Nanobody designs against the microcompartment protein CcmK/EutM

The target is the microcompartment protein CcmK/EutM from Pseudomonadota, possibly a single domain of it. The site is a mostly helical surface, mixing hydrophobic side chains with polar and charged ones, and it takes in a loop near the C-terminus.

Target: MEKDLARHVIRVAFRNAAELQGLLVLLKEHCSAEEYKVYAAGIASAIDGIGAGLTNKVLSSHPDLAEEIEASLAKYDRLI

Starting nanobody: QVQLQESGGGLVMTGGSLRLSCAVSGRTSFNYILAWFRQAPGKEREFVSGMSGLTGRTYSADSVKDRFTISRDKTKNTVYLQMNSLKPEDTAVYYCAAGSAVRGSRATNPDYYPYWGQGTQVTVSS

Modelled complex:
């Protein structure tokens, strides 16, 4: 896959993982501890699936994108 | 699903050193931050040190950054916290946590970490 498409895949993966992670804050605040635990496990599994199924596969063939991602997170607190 | 188990806590004298271990099992991805938090009695959990699963870049709270070092042994799937020059105020239960790397500076918020170990007690006596 070409590098510009690889960047797009990575950005989509990061946006979806970030939205799911942000949901944990809301669920912890408004759910019982038992209910939160169930959803937190499901959300963590989904985030792990995104990482394993998309991001890690792209980075295996485009490892130079890893530093680009880290620089963006360091500068902007998100991937842009 | 990620599972975390801490070990290596104990009693140590002021100025001493201790190394905590966190065994990581289950699926790990690029976007996990592996982090240490601590909680003293009657206080909220505070961030200590973390490592990006993406690049291995480390970051630490200002109060510990020149005394504590986080590292990883990828072959054992284990994260370490080397604690040097320990002080009584370092006394706490230390927790290993895992969460997404998608939030850089906000990675210090414990609410962003869905995975936690059970904790290991560190006690620093004078």

Numbering is sequential along each chain, with no antibody scheme. All structures and effects here are computed from models of the interface, and none is measured. Every swap is in the nanobody, and each design is built on and compared with the incumbent, the leading sequence at that point.

1. With S29T, L54F and R57Y, computed binding goes down. In the starting CDR2, Leu54 lies against target Leu59, Ala66 and Ile69, and Arg57 against target Glu70, while Ser29 in CDR1 only grazes the surface. The new model has no reliable placement, so crowding by the aromatic rings is only a guess.

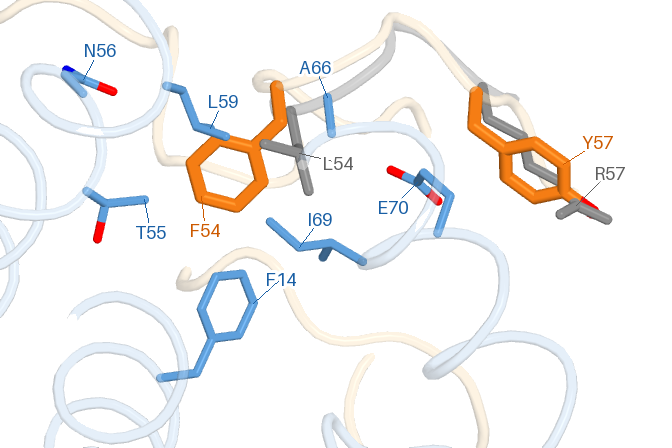
L54F and R57Y near target Leu59, Ile69 and Glu70, with old side chains gray, new ones orange and target residues blue. Throughout, dashed lines are the polar contacts of just the one model drawn; the text counts only contacts that most of the models share.

2. R103Y and Y112T, both in CDR3, are predicted to be harmless, with no real gain. Tyr103 reaches target Phe14 and Leu73, but Thr112 gives up the tyrosine's contact with target Val25 and its backbone hydrogen bond to target Gln21. The pose shifts and binder Asp111 loses its salt bridge, so gains and losses may cancel. The incumbent stays.

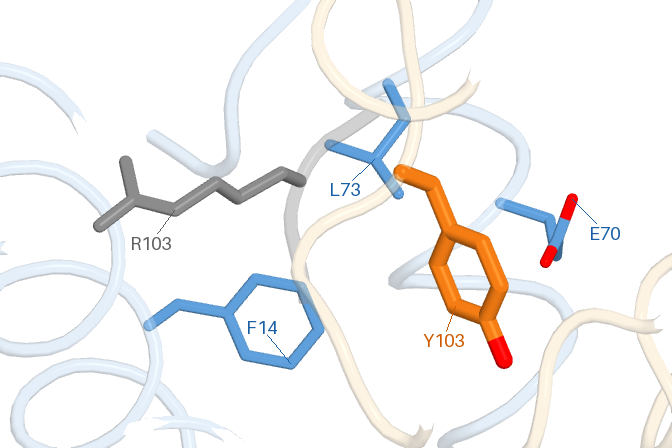
R103Y near target Phe14 and Leu73, with the old binder laid onto the new pose.

3. T55E and R57P send computed binding sharply down. Both original CDR2 residues touch target Glu70, and the variant cannot be placed with confidence. Putting an acid beside that glutamate while removing a positive charge plausibly causes repulsion, and proline may also distort the loop.

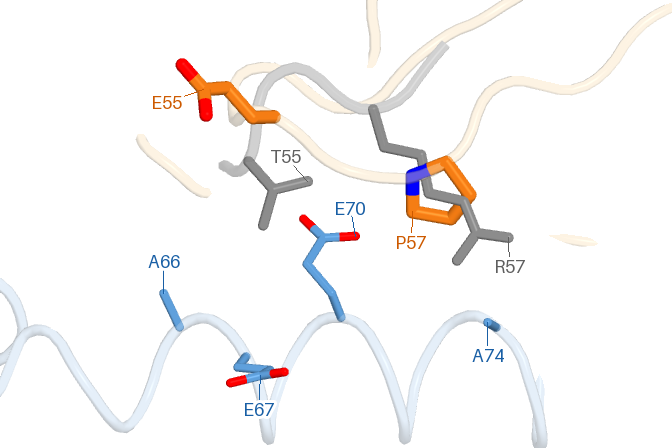
T55E and R57P near target Ala66, Glu67 and Glu70.

4. R27S, F30M and Y115D leave computed binding about level, and are not kept. Ser27 loses the arginine's salt bridge to target Asp48, and Asp115 brings a like charge near that acid. Met30 keeps the backbone hydrogen bond to target Asn56 but drops the ring's contacts with target Phe14, Gly51 and Thr55. The contacts do not explain why this costs so little.

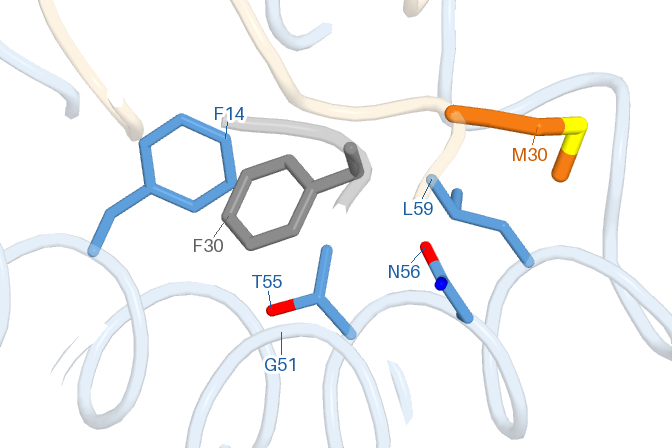
F30M near target Phe14, Gly51, Thr55 and Asn56.

5. The pair R27G and Y112N is predicted to be harmful. It removes the arginine paired with target Asp48 and the ring resting on target Gln21 and Val25, and no dependable pose emerges. Both positions have tolerated other swaps, so the cause is unclear.

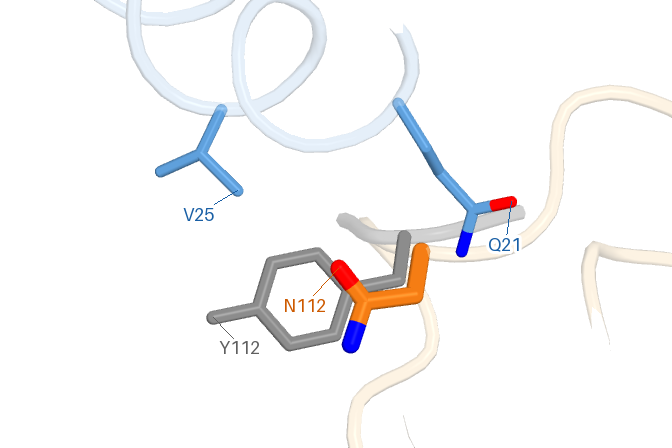
Y112N near target Gln21 and Val25.

6. With S29N, F30D and P114Y, computed binding goes up greatly, and this becomes the incumbent. Asn29 settles against target Gly51 and Ala52, and Asp30 retains the backbone bond to target Asn56. In CDR3, where proline reached only target Ala44, Tyr114 also covers Leu24 and Ile47. A broad ring on a hydrophobic patch is an attractive explanation, though the swaps share the credit.

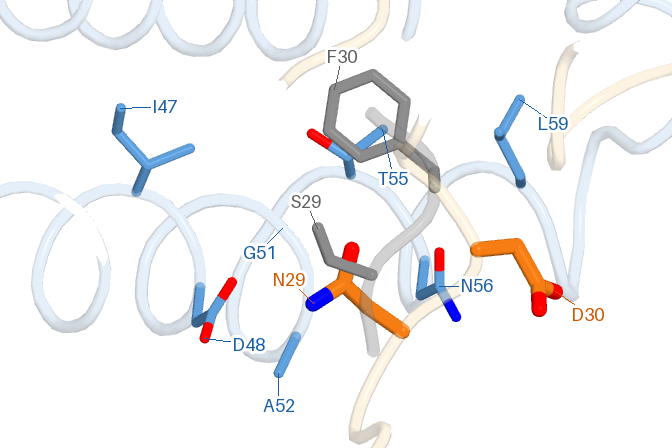
S29N and F30D near target Gly51, Ala52 and Asn56.

7. A101M with Y112S is predicted to be harmful. Met101 makes a firmer contact with target Leu73 than alanine did. Ser112 keeps the backbone bond to target Gln21 but loses the ring's packing there and on Val25, which may outweigh the gain.

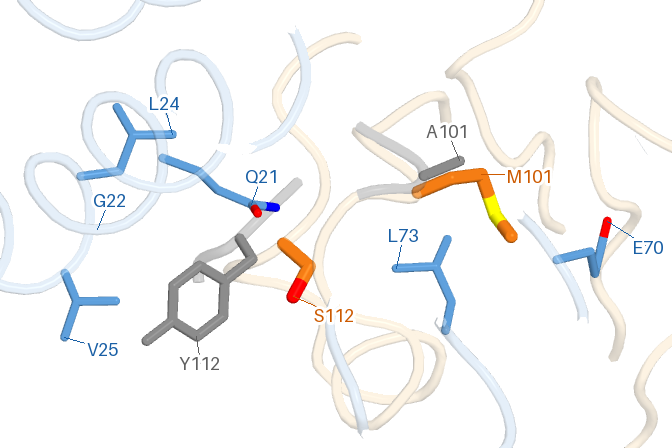
A101M and Y112S near target Gln21, Val25 and Leu73.

8. D111N and Y115W bring computed binding down steeply. At the end of CDR3, the salt bridge from Asp111 to target Lys28 becomes a neutral hydrogen bond. Tyr115 had touched target Ala44 and hydrogen-bonded to Asp48, whereas tryptophan just brushes Ala44. Binder Asp30 also loses its backbone bond, so the weakening probably has several sources.

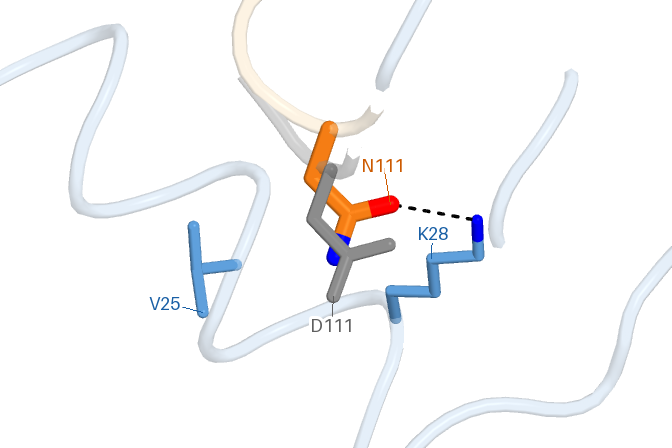
D111N near target Val25 and Lys28.

9. Computed binding goes down with N29L and V102L. Leu29 fails to hold the asparagine's place on target Gly51 and Ala52. In CDR3, Val102 had sat among target Phe14, Ala17 and Ala18, but leucine keeps only Ala17. More hydrophobic bulk seems little use if the shape does not fit.

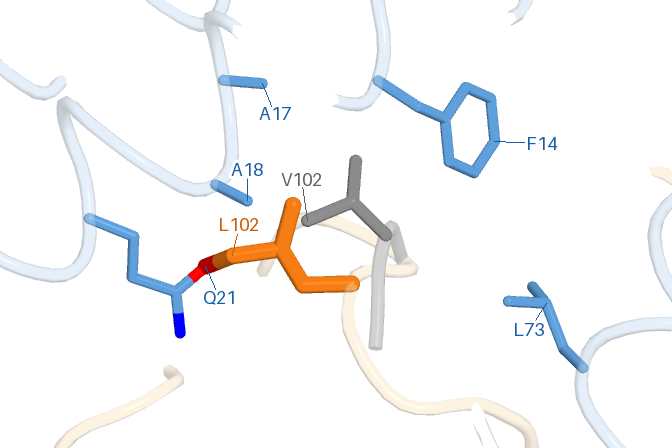
V102L near target Phe14, Ala17 and Ala18.

10. T28Y and V102F are predicted to be harmful. Tyr28 finds no stable partner, and neighboring Asn29 comes off the target. Phe102 leaves the valine's site for target Gln21, which, like the leucine result, suggests a space suited to a small side chain. A new salt bridge from binder Arg57 to target Glu67 does not compensate.

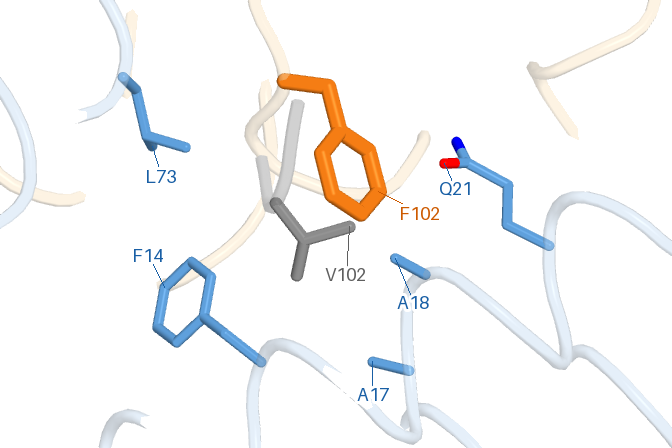
V102F near target Phe14, Ala18 and Gln21.

11. R106K, Y114H and Y115N take computed binding down. Lys106 engages target Asp77 more closely than arginine did, and both His114 and Asn115 hydrogen-bond to target Asp48. However, position 114 loses target Leu24, position 115 loses target Ala44, and Val102 leaves target Phe14. The added polar bonds apparently cannot replace that packing.

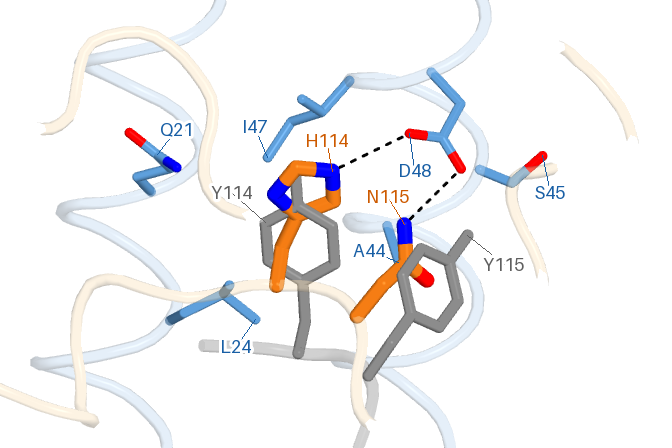
Y114H and Y115N near target Leu24, Ala44, Ile47 and Asp48.

12. Y112L combined with Y115F is predicted to be very harmful. Leu112 still holds target Gln21 but no longer reaches Val25. Phe115 stays on target Ala44 yet, lacking a hydroxyl, loses the bond to Asp48. Both swaps look conservative, but the tyrosines' reach and hydrogen bonding may matter here.

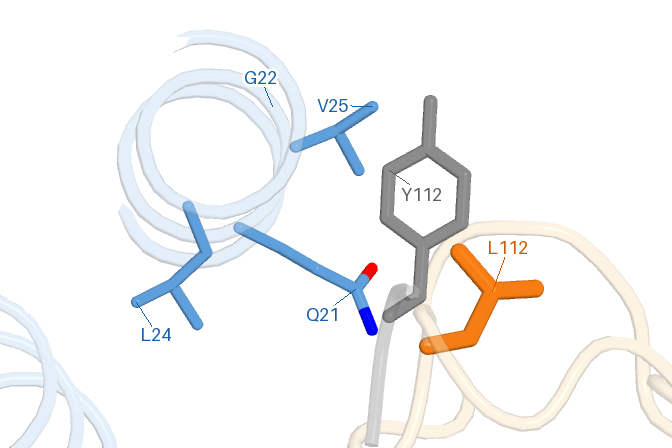
Y112L near target Gln21 and Val25.

13. T55G and G104L are predicted to be helpful, and both enter the incumbent. Gly55 gives up the threonine's packing on target Ala66, Glu67 and Glu70, but bonds to Glu70 through its backbone. In CDR3, where glycine hardly met the target, Leu104 rests on target Leu73 and makes a backbone bond to Asp77. Covering that hydrophobic spot may account for some of the gain.

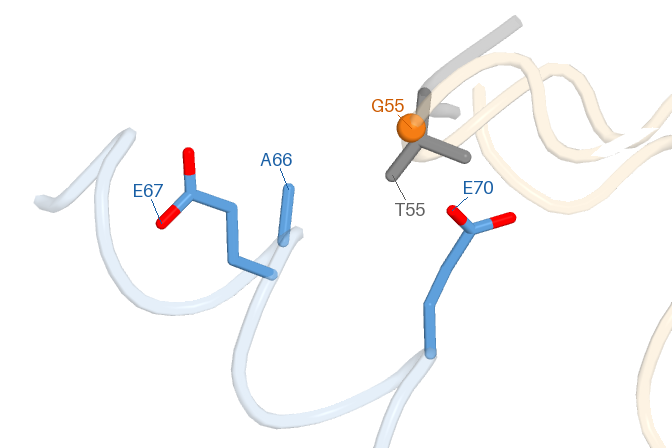
T55G near target Ala66, Glu67 and Glu70.

14. With S100A and R106W, computed binding goes up, and the pair is carried forward. Ala100 preserves the serine's backbone bond to target Gln21. Arg106 had hydrogen-bonded to target Gln21 and the Ala18 backbone; tryptophan instead lies across Ala18, Gln21 and Gly22. Small alanine and glycine residues leave a helix surface open to a flat ring, which probably helps, though neither swap is tested alone.

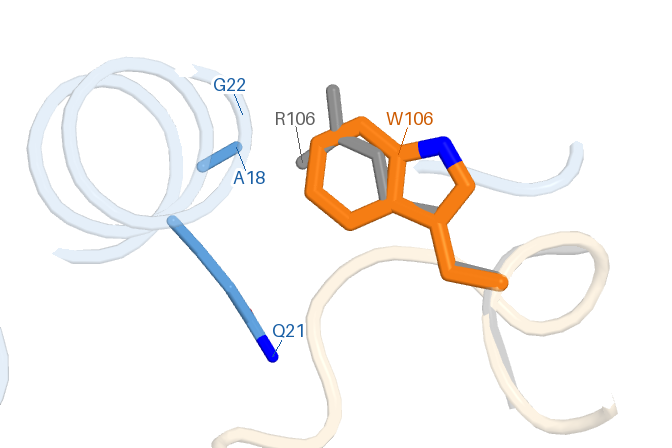
R106W near target Ala18, Gln21 and Gly22.

15. The CDR3 swaps R103Q, S105K and W106T are predicted to be strongly harmful. Gln103 relieves a like-charge approach to target Arg78 but largely loses the arginine's packing there and on Asp77. Lys105 keeps the backbone bond to target Asp77 without the serine's side-chain bond. Thr106 makes no lasting contact, and vacating the tryptophan's patch is a likely cost.

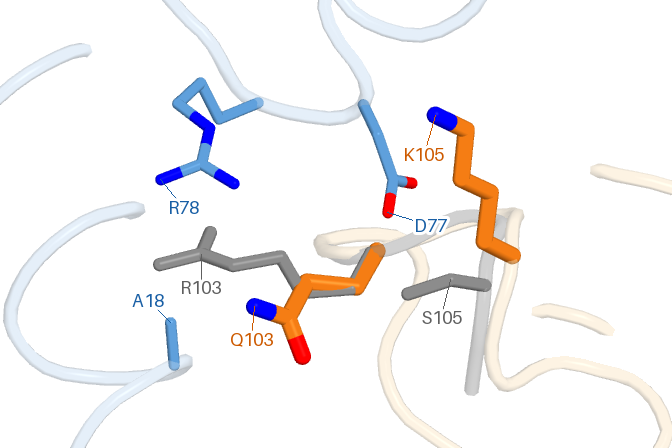
R103Q and S105K near target Asp77 and Arg78.

16. S105K and Y115E drive computed binding far down. Here Lys105 loses the serine's hydrogen bonds to target Asp77 and sits near the positive Arg78. Glu115 abandons target Ala44 and Asp48, perhaps repelled by the latter. Aspartate at 115 was tolerated in design 4, but in a background where the tyrosine had no bond to Asp48 to lose.

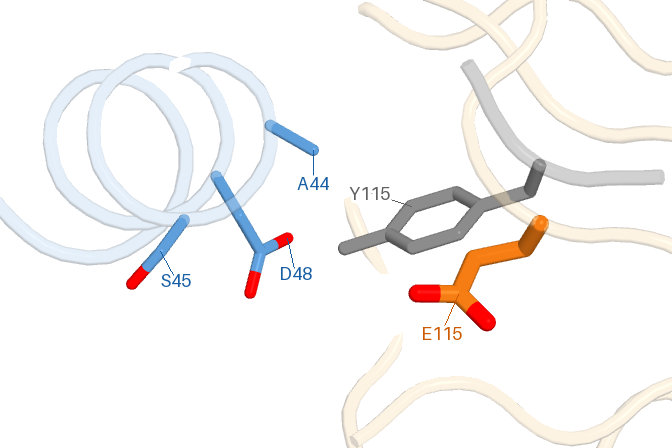
Y115E near target Ala44 and Asp48.

17. S52T with L54Y is predicted to be severely harmful. Locally CDR2 looks richer: Thr52 hydrogen-bonds to target Glu70, and Tyr54 adds target Phe14, Ala66 and Glu70 to the leucine's contacts. But in CDR1, Thr28 and Asp30 lose contacts with target Asn56, and Asn31 leaves target Phe14. The larger ring may gain its ground by displacing that loop.

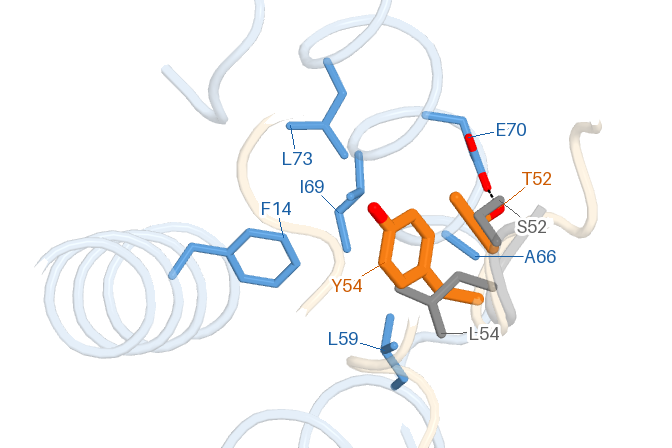
S52T and L54Y near target Phe14, Leu59, Ile69 and Glu70.

18. Computed binding goes down a long way with N29S and W106S. Ser29 loses target Gly51, and Ser106 merely skims target Gln21, leaving Ala18 and Gly22 uncovered. As in design 15, a small polar residue seems unable to stand in for the tryptophan, although the CDR1 swap may contribute.

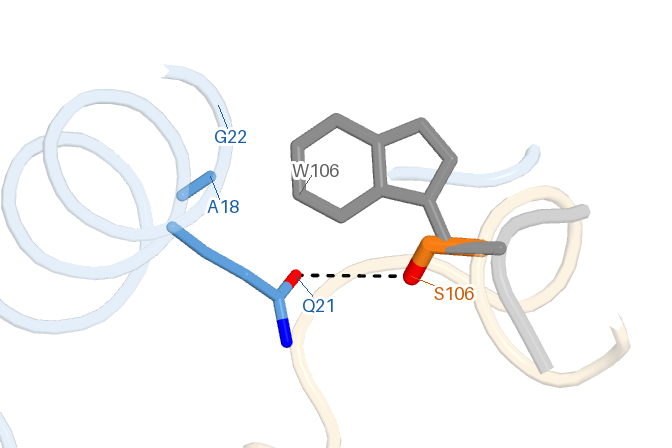
W106S near target Ala18, Gln21 and Gly22.

19. L54G, R57K and Y114P are predicted to do great harm. Gly54 has no side chain to offer target Leu59 and Ile69, and Lys57 does not maintain the arginine's salt bridge to target Glu70. Pro114 keeps only target Ala44, giving up Gln21, Leu24 and Ile47. CDR1 loosens too, so the loss is probably spread across all three loops.

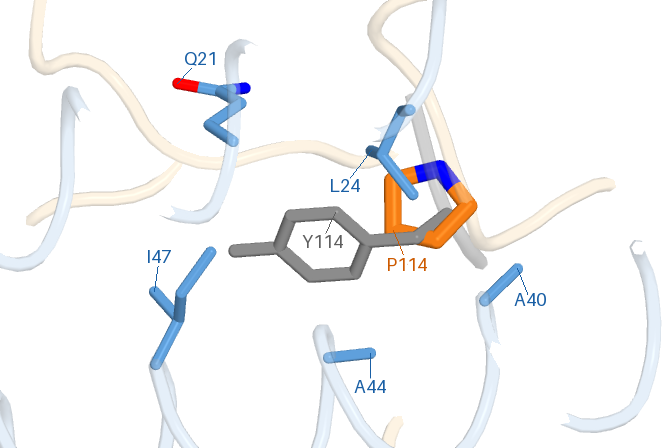
Y114P near target Gln21, Leu24, Ala44 and Ile47.

The best overall is design 14, carrying S29N, F30D, T55G, S100A, G104L, R106W and P114Y. Its interface is confidently modelled, and its predicted binding is far better than the starting nanobody's.

Final nanobody: QVQLQESGGGLVMTGGSLRLSCAVSGRTNDNYILAWFRQAPGKEREFVSGMSGLGGRTYSADSVKDRFTISRDKTKNTVYLQMNSLKPEDTAVYYCAAGAAVRLSWATNPDYYYYWGQGTQVTVSS

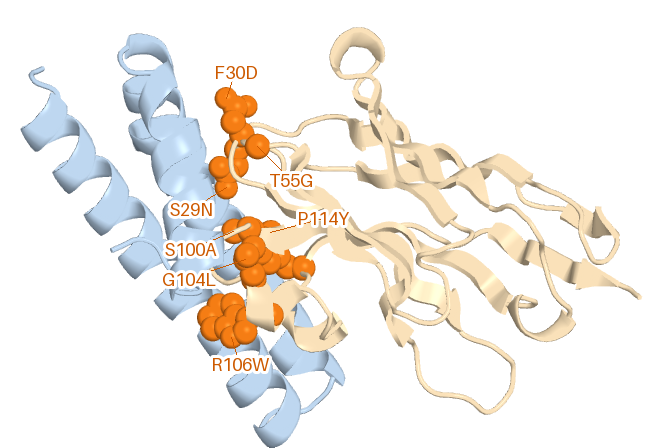
The whole final complex, with the target pale blue, the binder pale orange and side chains that differ from the start as orange spheres.

Since swaps always come in groups, preferences at single positions remain inferences. The predictions favor a CDR3 that lays aromatic rings on the helices: Trp106 over target Ala18, Gln21 and Gly22, Tyr114 over target Leu24, Ala44 and Ile47, and Tyr112 over target Gln21 and Val25. Elsewhere they favor aliphatic side chains of the appropriate size, with Val102 at target Phe14 and Ala18, Leu104 at target Leu73, and Leu54 at target Leu59 and Ile69.

Around this packing, the favored polar pairs are binder Asp111 with target Lys28, binder Arg57 with target Glu70, binder Tyr115 with target Asp48, and binder Ser105 with target Asp77. CDR1 fares best with Asn29 against target Gly51 and its backbone bonded to target Asn56. The models argue against enlarging binder positions 54 or 102, shrinking the CDR3 rings, putting lysine at 105 near target Arg78, or placing an acid beside target Glu70. They also disfavor extra contacts in one loop that come at the expense of another.